User: The target is the ribonuclease P protein component from Clostridia.

Target sequence: MREKLTKLKKTQEFKRVYSNGKTVANRFIVMYYMPNGLQVNRAGYSVSKKIGKSVVRNRVKRLLHESFRLLNSNLRQGYDVVFVARGKIAEADFHTLKESIEKLLKKTPLYEEKER

Starting nanobody, numbered sequentially along the chain: EVQLVESGGRLVRTGGSLRLSCAASGLTSSNYGISWFRQAPGKEREVVADISGRRGITWHADFVKGRFTISRDNAKNTVYLQMNSLKPEDTAVYYCARVTNWRSGGKWHWGQGTQVTVSS

The two are predicted to dock like this:
């Protein structure tokens, strides 16, 4: 039922979003977003070394991806979104992180109240 | 069914201004996002501006920032693109478009397009 969430992988794709996108942020993440002209949302995850060692960073990336993938089913499509991790994210559990992302999404064009 | 109809495209001189309209019908609410795209001959379609539904959150491409402004009139179910300081490079067919969320199929609804031509 859920559409597969495509990931941004190329540096150029991240740079385009950083340069052209709008931001919303909280203590866990900075979220950049911009229209992409495609039929789907795409997501990128930036987790720097200051967050922790590779095991921690990989866990953070997985939690961000899974959170956004689950939320994506109710979002307007056609956006590139980049999540930049902030220090407190290493302490967040999945439910706290997902709720935090949802609150940010409500401030963006991606969150449309339920209509066709 | 959802229908989007663009209007307002015409020939205009460099430095001129033009306002495009995107009238929407077949929607039960004005709480939906609309994008403006353009496509010049032989080029890929590119996003120009976007506006969210009721909250009216906007985005503009860097190549039109300061010159184009997207806006909406929810009472008329119409989205506008005000185009100022037009350049020959702005010559294109302009489309308004809407993509639904994933649960509604994630499908783009496109207008038929309106031609904007900017003469030197």
């Amino acid at each position: 039922m859920r559409e597969k969430l495509t990931k941004l992988k190329k540096t150029q794709e991240f740079k385009r979003v950083y340069s052209n996108g709008k931001t919303v942020a909280n203590r866990f993440i900075v979220m950049y977003y911009m229209p992409n002209g495609l039929q789907v949302n795409r997501a990128g995850y930036s987790v720097s070394k200051k967050i922790g060692k590779s095991v921690v960073r990989n866990r953070v990336k997985r939690l961000l991806h899974e959170s956004f993938r689950l939320l994506n089913s109710n979002l307007r499509q056609g956006y590139d979104v980049v999540f930049v991790a902030r220090g407190k994210i290493a302490e967040a559990d999945f439910h706290t992180l997902k709720e935090s992302i949802e609150k940010l999404l409500k401030k963006t064009p991606l969150y449309e109240e339920k209509e066709r | 069914e959802v229908q989007l109809v663009e209007s307002g495209g015409r020939l205009v001189r460099t430095g001129g201004s033009l306002r495009l309209s995107c009238a929407a019908s077949g929607l039960t609410s004005s709480n939906y996002g609309i994008s403006w795209f353009r496509q010049a001959p032989g080029k890929e379609r590119e996003v120009v501006a976007d506006i969210s539904g009721r909250r009216g959150i906007t985005w503009h491409a860097d190549f039109v920032k300061g010159r184009f402004t997207i806006s909406r009139d929810n009472a008329k179910n119409t989205v506008y693109l005000q185009m100022n300081s037009l350049k020959p490079e702005d010559t294109a067919v302009y489309y308004c478009a809407r993509v639904t969320n994933w649960r509604s199929g994630g499908k783009w609804h496109w207008g038929q397009g309106t031609q904007v031509t900017v003469s030197s």

Expert: All structures and outcomes here come from a prediction model, not from measurement, and real binding may differ.

User: What does W102A/W108R do to the starting nanobody?

Expert: Predicted binding is greatly improved, making this the best design so far. In CDR3, Ala102 keeps tryptophan's contacts with target Ser73 and Gln77 but gives up Arg2 and Glu3. Arg108 still hydrogen bonds to the backbone of target Leu38, no longer packs against that residue, and adds a bond from its own backbone to Gln39. Either swap could account for the gain.

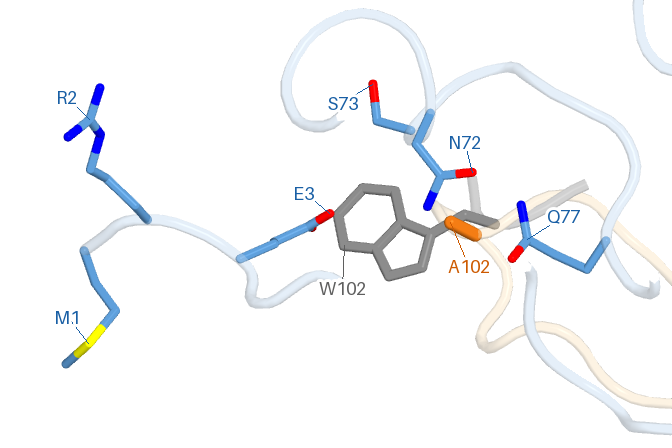
W102A near target Arg2, Glu3, Ser73 and Gln77, with the old side chain gray, the new one orange and target residues blue. Throughout, dashed lines are the polar contacts of just the one model drawn; the text goes by what most predictions agree on, which may be fewer bonds.

User: Building on that, how does T100Y/G106Q fare?

Expert: It sharply reduces predicted binding. Within CDR3, Tyr100 gains a backbone hydrogen bond with target Gln77, while Gln106 loses glycine's faint contacts with target Gln39 and Gln77. Binder Gly33 also loses its bond to target Glu112. The larger residues may distort the loop.

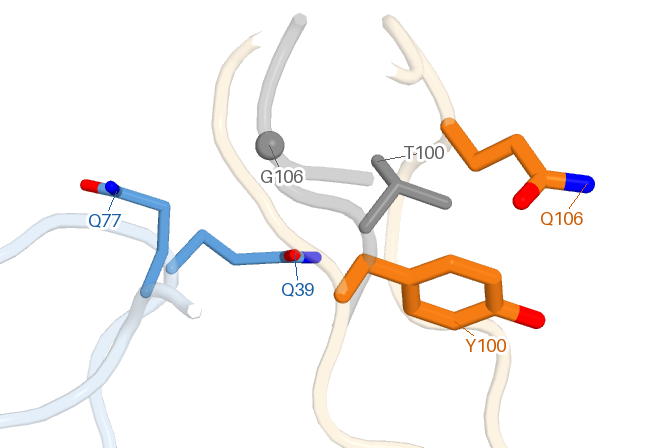
T100Y/G106Q with target Gln39 and Gln77.

User: What about G33Q in CDR1?

Expert: Predicted binding is reduced. Gln33 rests against target Arg76, but glycine's backbone bond to target Glu112 disappears, as does the salt bridge from binder Asp50 to Arg76. The added side chain probably intrudes on that charge pair.

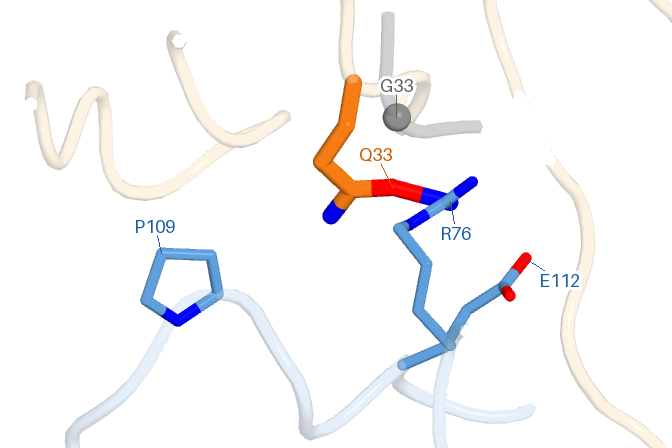
G33Q with target Arg76, Pro109 and Glu112.

User: And S52Y/G106Q?

Expert: This pair greatly reduces predicted binding. Ser52 in CDR2 normally sits against target Pro109, and binder Gly106 grazes target Gln39 and Gln77. The variant cannot be placed reliably, so crowding by tyrosine is only a possible explanation.

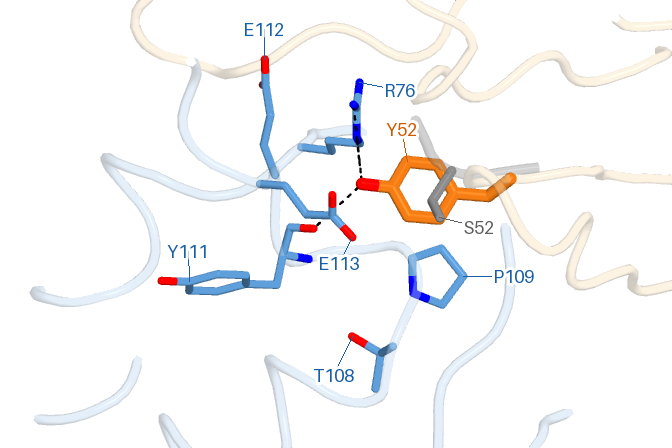
S52Y with target Arg76, Pro109 and Glu112.

User: What happens with I51W?

Expert: Predicted binding is reduced. Either residue at this CDR2 position only brushes target Arg76, but binder Gly33 and Gly53 lose their backbone bonds to target Glu112. The bulky ring may act indirectly by shifting the loops.

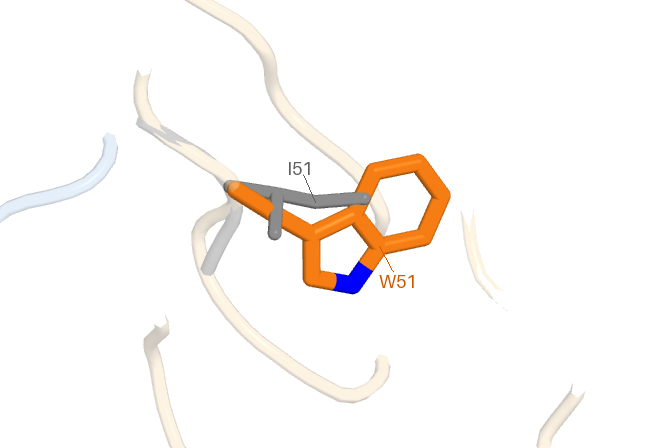
I51W, with no target residue near enough to draw.

User: How does I57L/R103W compare?

Expert: It reduces predicted binding. Leu57 in CDR2 lies against target Thr108 and Pro109, as isoleucine does. In CDR3, Trp103 keeps the backbone bond with target Ser73 but trades arginine's hydrogen bond to target Asn74 for packing against Asn74 and Lys114, possibly a poor exchange on this polar surface.

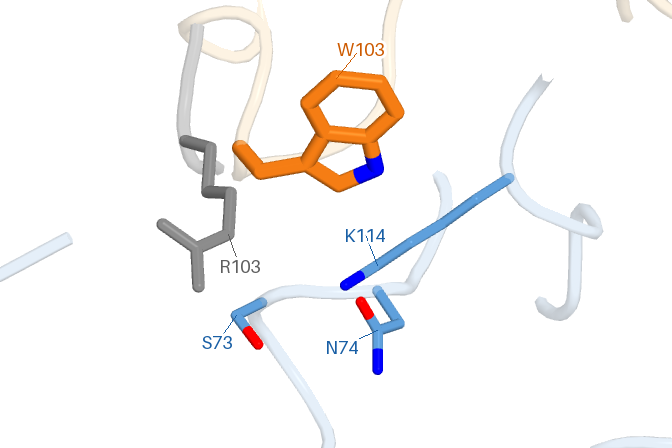
R103W with target Ser73, Asn74 and Lys114.

User: What does T28K/S29N do?

Expert: Predicted binding is essentially unchanged, and the swaps are not kept. CDR1 position 28 has no lasting target contact either way. Asn29 loses serine's hydrogen bond to target Glu115, perhaps offset by new bonds from binder Arg55 and Arg103 to target Tyr111 and Ser73, respectively.

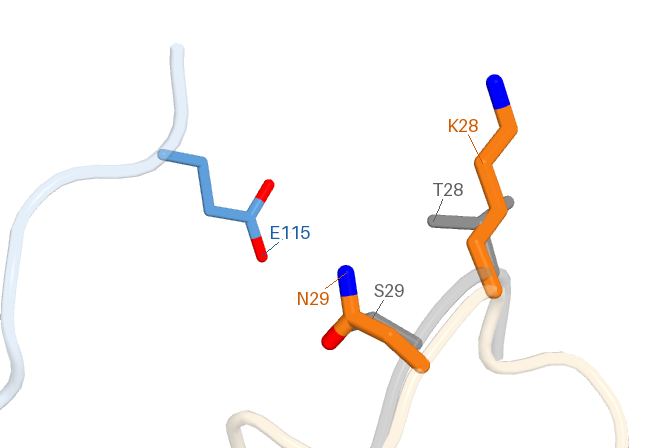
T28K/S29N with target Glu115.

User: And G33R?

Expert: Predicted binding is severely reduced. No dependable pose emerges, so the fate of glycine's backbone bond to target Glu112 is unknown. Together with G33Q, this suggests there is little room for a long side chain here.

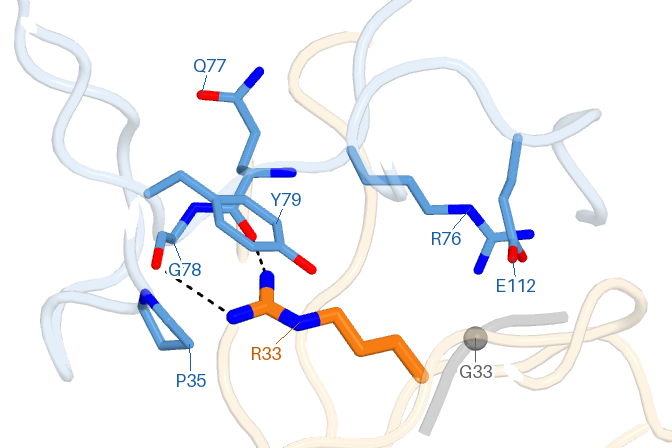
G33R with target Arg76, Tyr79 and Glu112.

User: What comes of R103W/K107S?

Expert: The trial ends with reduced predicted binding. Trp103 leans on target Lys114 and loses arginine's bonds to target Ser73 and Asn74, while binder position 107 only skims target Gln39 before and after. Both tryptophan variants lose the Asn74 bond, a plausible cause, though neither isolates the swap.

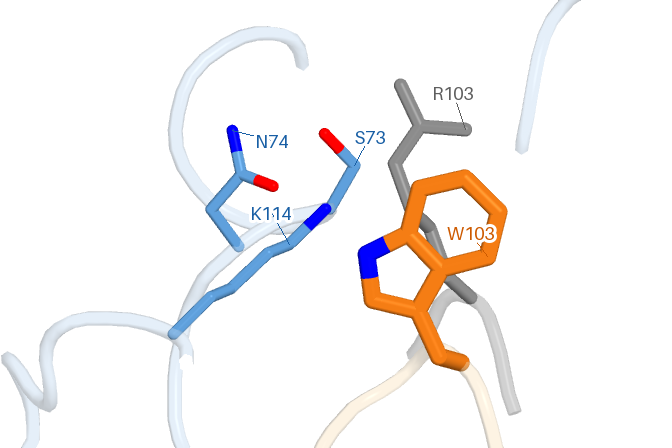
R103W beside target Ser73, Asn74 and Lys114.

User: How about G56Q/I57L in CDR2?

Expert: Predicted binding is improved, and both swaps join the best design so far. Their own contacts do not explain it: position 56 still has no stable partner, and Leu57 retains target Thr108 and Pro109. Nearby, binder Asp50 gains packing against target Pro35, and binder Trp59 exchanges contact with target Lys22 for a bond to the Asn20 backbone. The loop may settle more favorably, although its Gly53 loses the bond to target Glu112.

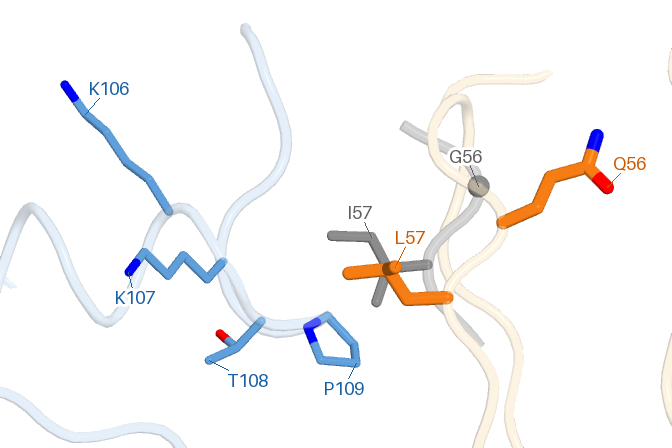
G56Q/I57L with target Lys106, Lys107, Thr108 and Pro109.

User: From there, what does S29R/S35D do?

Expert: It strongly reduces predicted binding. In CDR1, Arg29 loses serine's hydrogen bond to target Glu115, while Asp35 turns a faint contact with target Arg76 into a salt bridge. Binder Asp50 already pairs with that arginine, so a second acid may be unwelcome, but the two effects cannot be separated.

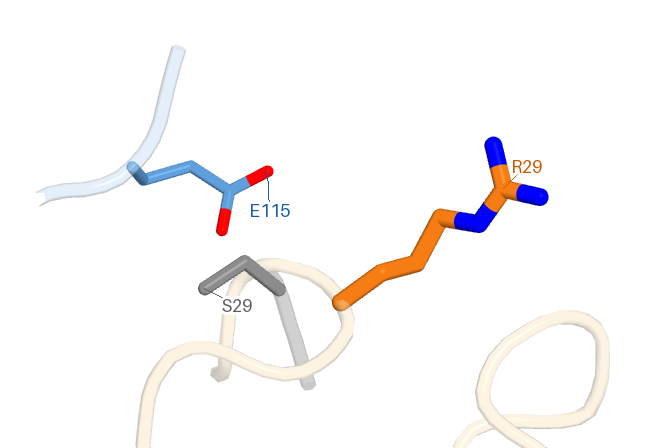
S29R with target Glu115.

User: And S52R/G53S?

Expert: Predicted binding is greatly reduced. Beforehand, binder Ser52 rests on target Pro109 and binder Gly53 lightly touches target Glu112; afterward, the arrangement is too uncertain to read. Both trials that enlarge position 52 behave this way, suggesting a tight space, though each includes another swap.

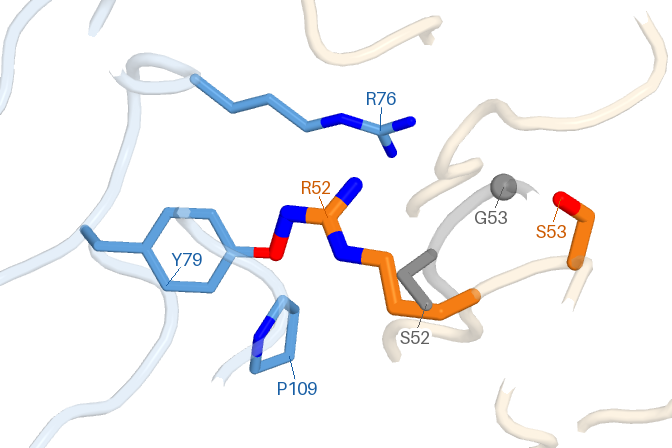
S52R/G53S with target Arg76, Tyr79 and Pro109.

User: What is the effect of D50S?

Expert: This single CDR2 swap sharply reduces predicted binding. Asp50 makes a salt bridge with target Arg76, hydrogen bonds to target Tyr79 and packs against target Pro35. Serine retains only a trace of the Pro35 contact, apparently lacking the charge and reach needed. New contacts elsewhere do not compensate.

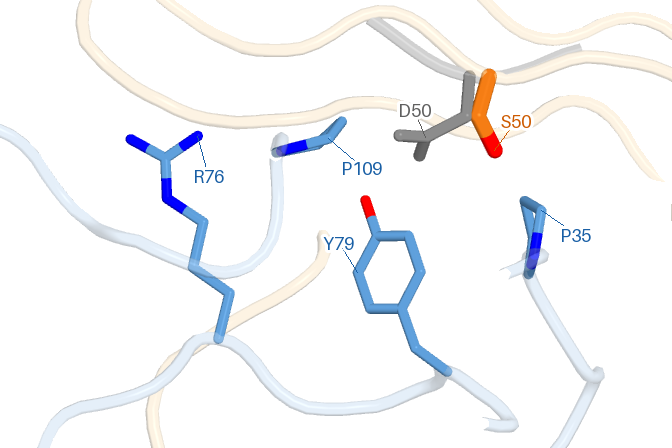
D50S with target Pro35, Arg76 and Tyr79.

User: How does V99A in CDR3 fare?

Expert: Predicted binding is improved, so Ala99 enters the best design so far. Valine packs against target Gln39 and Gln77, whereas alanine merely grazes Arg76 and Gln77. However, binder Thr100 and Ala102 gain backbone-to-backbone bonds with target Gln77 and Ser73, and binder Asn101 meets target Asn74. The smaller side chain probably lets the loop lie closer, outweighing the lost bond from binder Arg108 to target Gln39.

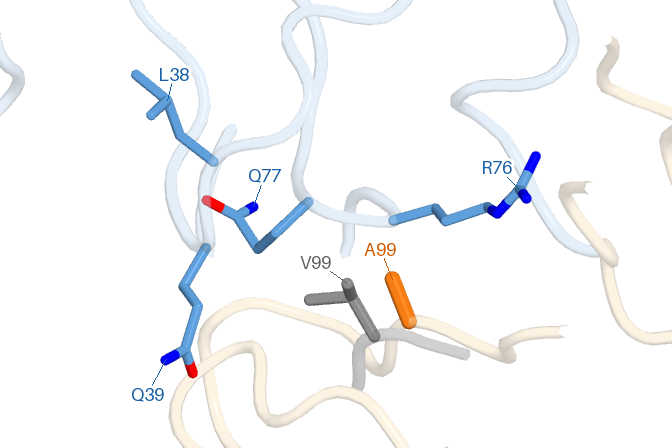
V99A with target Gln39, Arg76 and Gln77.

User: What about R108I on that design?

Expert: Predicted binding is heavily reduced. Isoleucine contacts target Gln39, but its hydrocarbon side chain cannot replace arginine's hydrogen bond to the target Leu38 backbone. Binder Ala102 also loses its bond with target Ser73, hinting that Arg108 helps anchor CDR3.

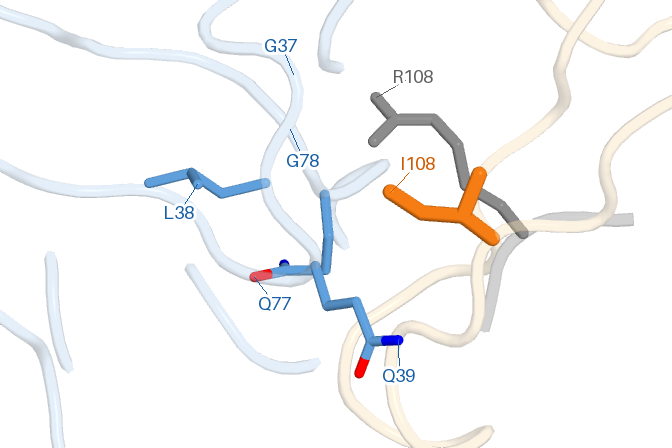
R108I with target Leu38 and Gln39.

User: And W59A/R108Y?

Expert: Together they greatly reduce predicted binding. Ala59 in CDR2 still touches target Pro35 but loses tryptophan's packing against Met34 and its bond to the Asn20 backbone. Tyr108 lies against target Gln39 and bonds to the backbone of Gln77 instead of Leu38. Both the missing ring at 59 and the redirected bond could contribute.

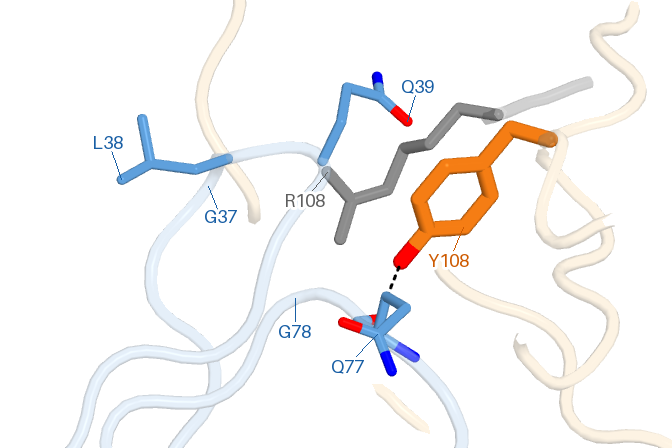
R108Y with target Leu38, Gln39 and Gln77.

User: What does A99L give?

Expert: Much reduced predicted binding. Leucine restores the packing against target Gln39 and Gln77 that valine makes and alanine lacks. Since alanine outperforms both, bulk here seems to cost more than the contact earns, although no lost bond accounts for the drop.

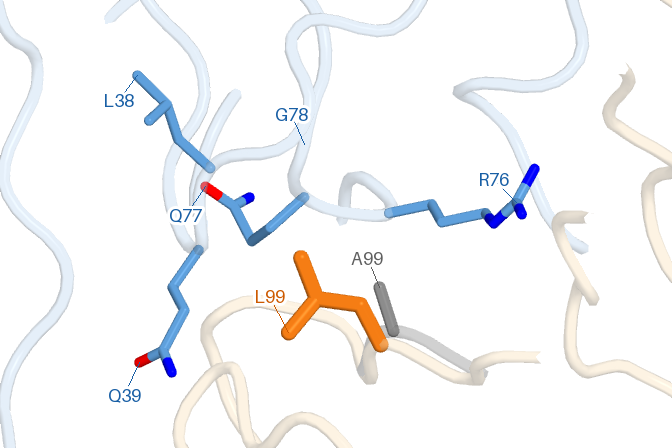
A99L with target Gln39, Arg76 and Gln77.

User: How does N31H/G106N turn out?

Expert: Predicted binding is strongly reduced. In CDR1, His31 loses asparagine's hydrogen bond to the target Glu113 backbone and only brushes Glu112. Asn106 gives up glycine's light contacts, and binder Ala102 loses its backbone bonds with target Ser73 and Leu75. Gly106 may allow a CDR3 shape that other residues resist, but it is never replaced alone.

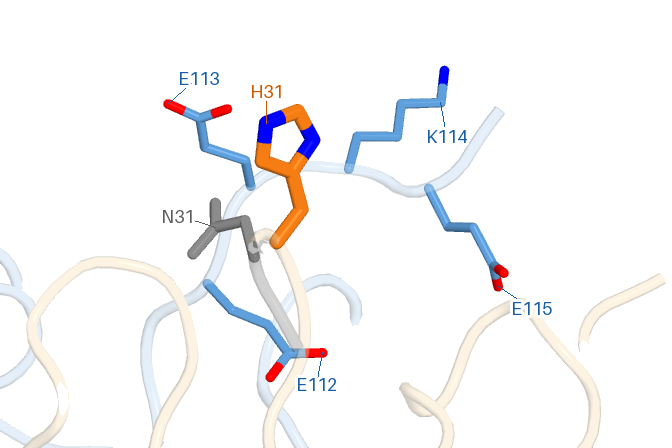
N31H with target Glu112 and Glu113.

User: And A102T/R108W?

Expert: These swaps reduce predicted binding by a wide margin. Thr102 hydrogen bonds to target Gln77 but loses alanine's backbone bonds with target Ser73 and Leu75, and binder Thr100 and Arg103 lose their backbone bonds too. Trp108 keeps the bond to target Leu38 and adds packing against Leu38 and Gln39. Branched threonine may unseat the loop, though tryptophan could share responsibility.

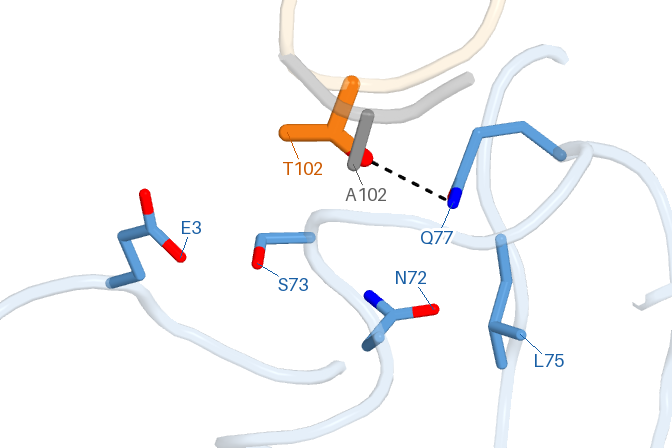
A102T with target Ser73, Leu75 and Gln77.

User: Which design is best overall?

Expert: The one carrying G56Q/I57L/V99A/W102A/W108R. Its predicted binding is greatly improved over the start, and its interface is modelled with confidence.

Final sequence: EVQLVESGGRLVRTGGSLRLSCAASGLTSSNYGISWFRQAPGKEREVVADISGRRQLTWHADFVKGRFTISRDNAKNTVYLQMNSLKPEDTAVYYCARATNARSGGKRHWGQGTQVTVSS

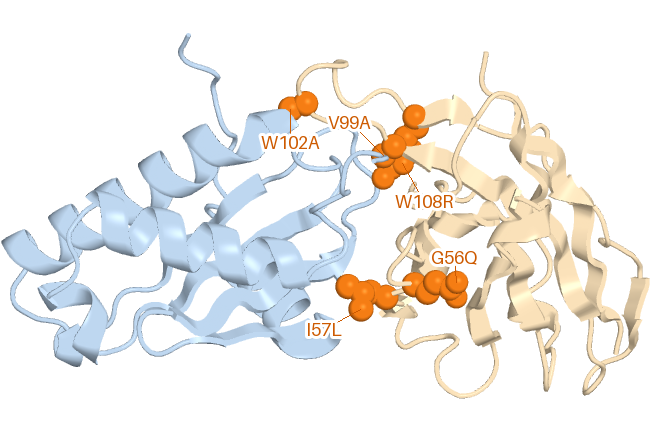
The whole final complex, with the target pale blue, the binder pale orange and side chains that differ from the start as orange spheres.

User: What does this target want from a binder?

Expert: The predictions favor an acid at binder position 50, where aspartate meets target Arg76 and Tyr79, and arginine at 108, bonding to the target Leu38 backbone. They also favor a CDR3 whose backbone pairs with target Ser73, Leu75 and Gln77, with small alanines at binder position 99 and probably 102.

Paired swaps give less direct support for binder Trp59 over target Met34 and Pro35, and for hydrogen bonds from binder Asn31 and Arg103 to target Glu113 and Asn74. An aliphatic side chain at binder position 57 covers target Thr108 and Pro109.

The predictions argue against long side chains at binder Gly33, tryptophan at 51 and, more tentatively, anything larger at Ser52 or Gly106. Added side-chain packing generally fares poorly here when it costs existing hydrogen bonds.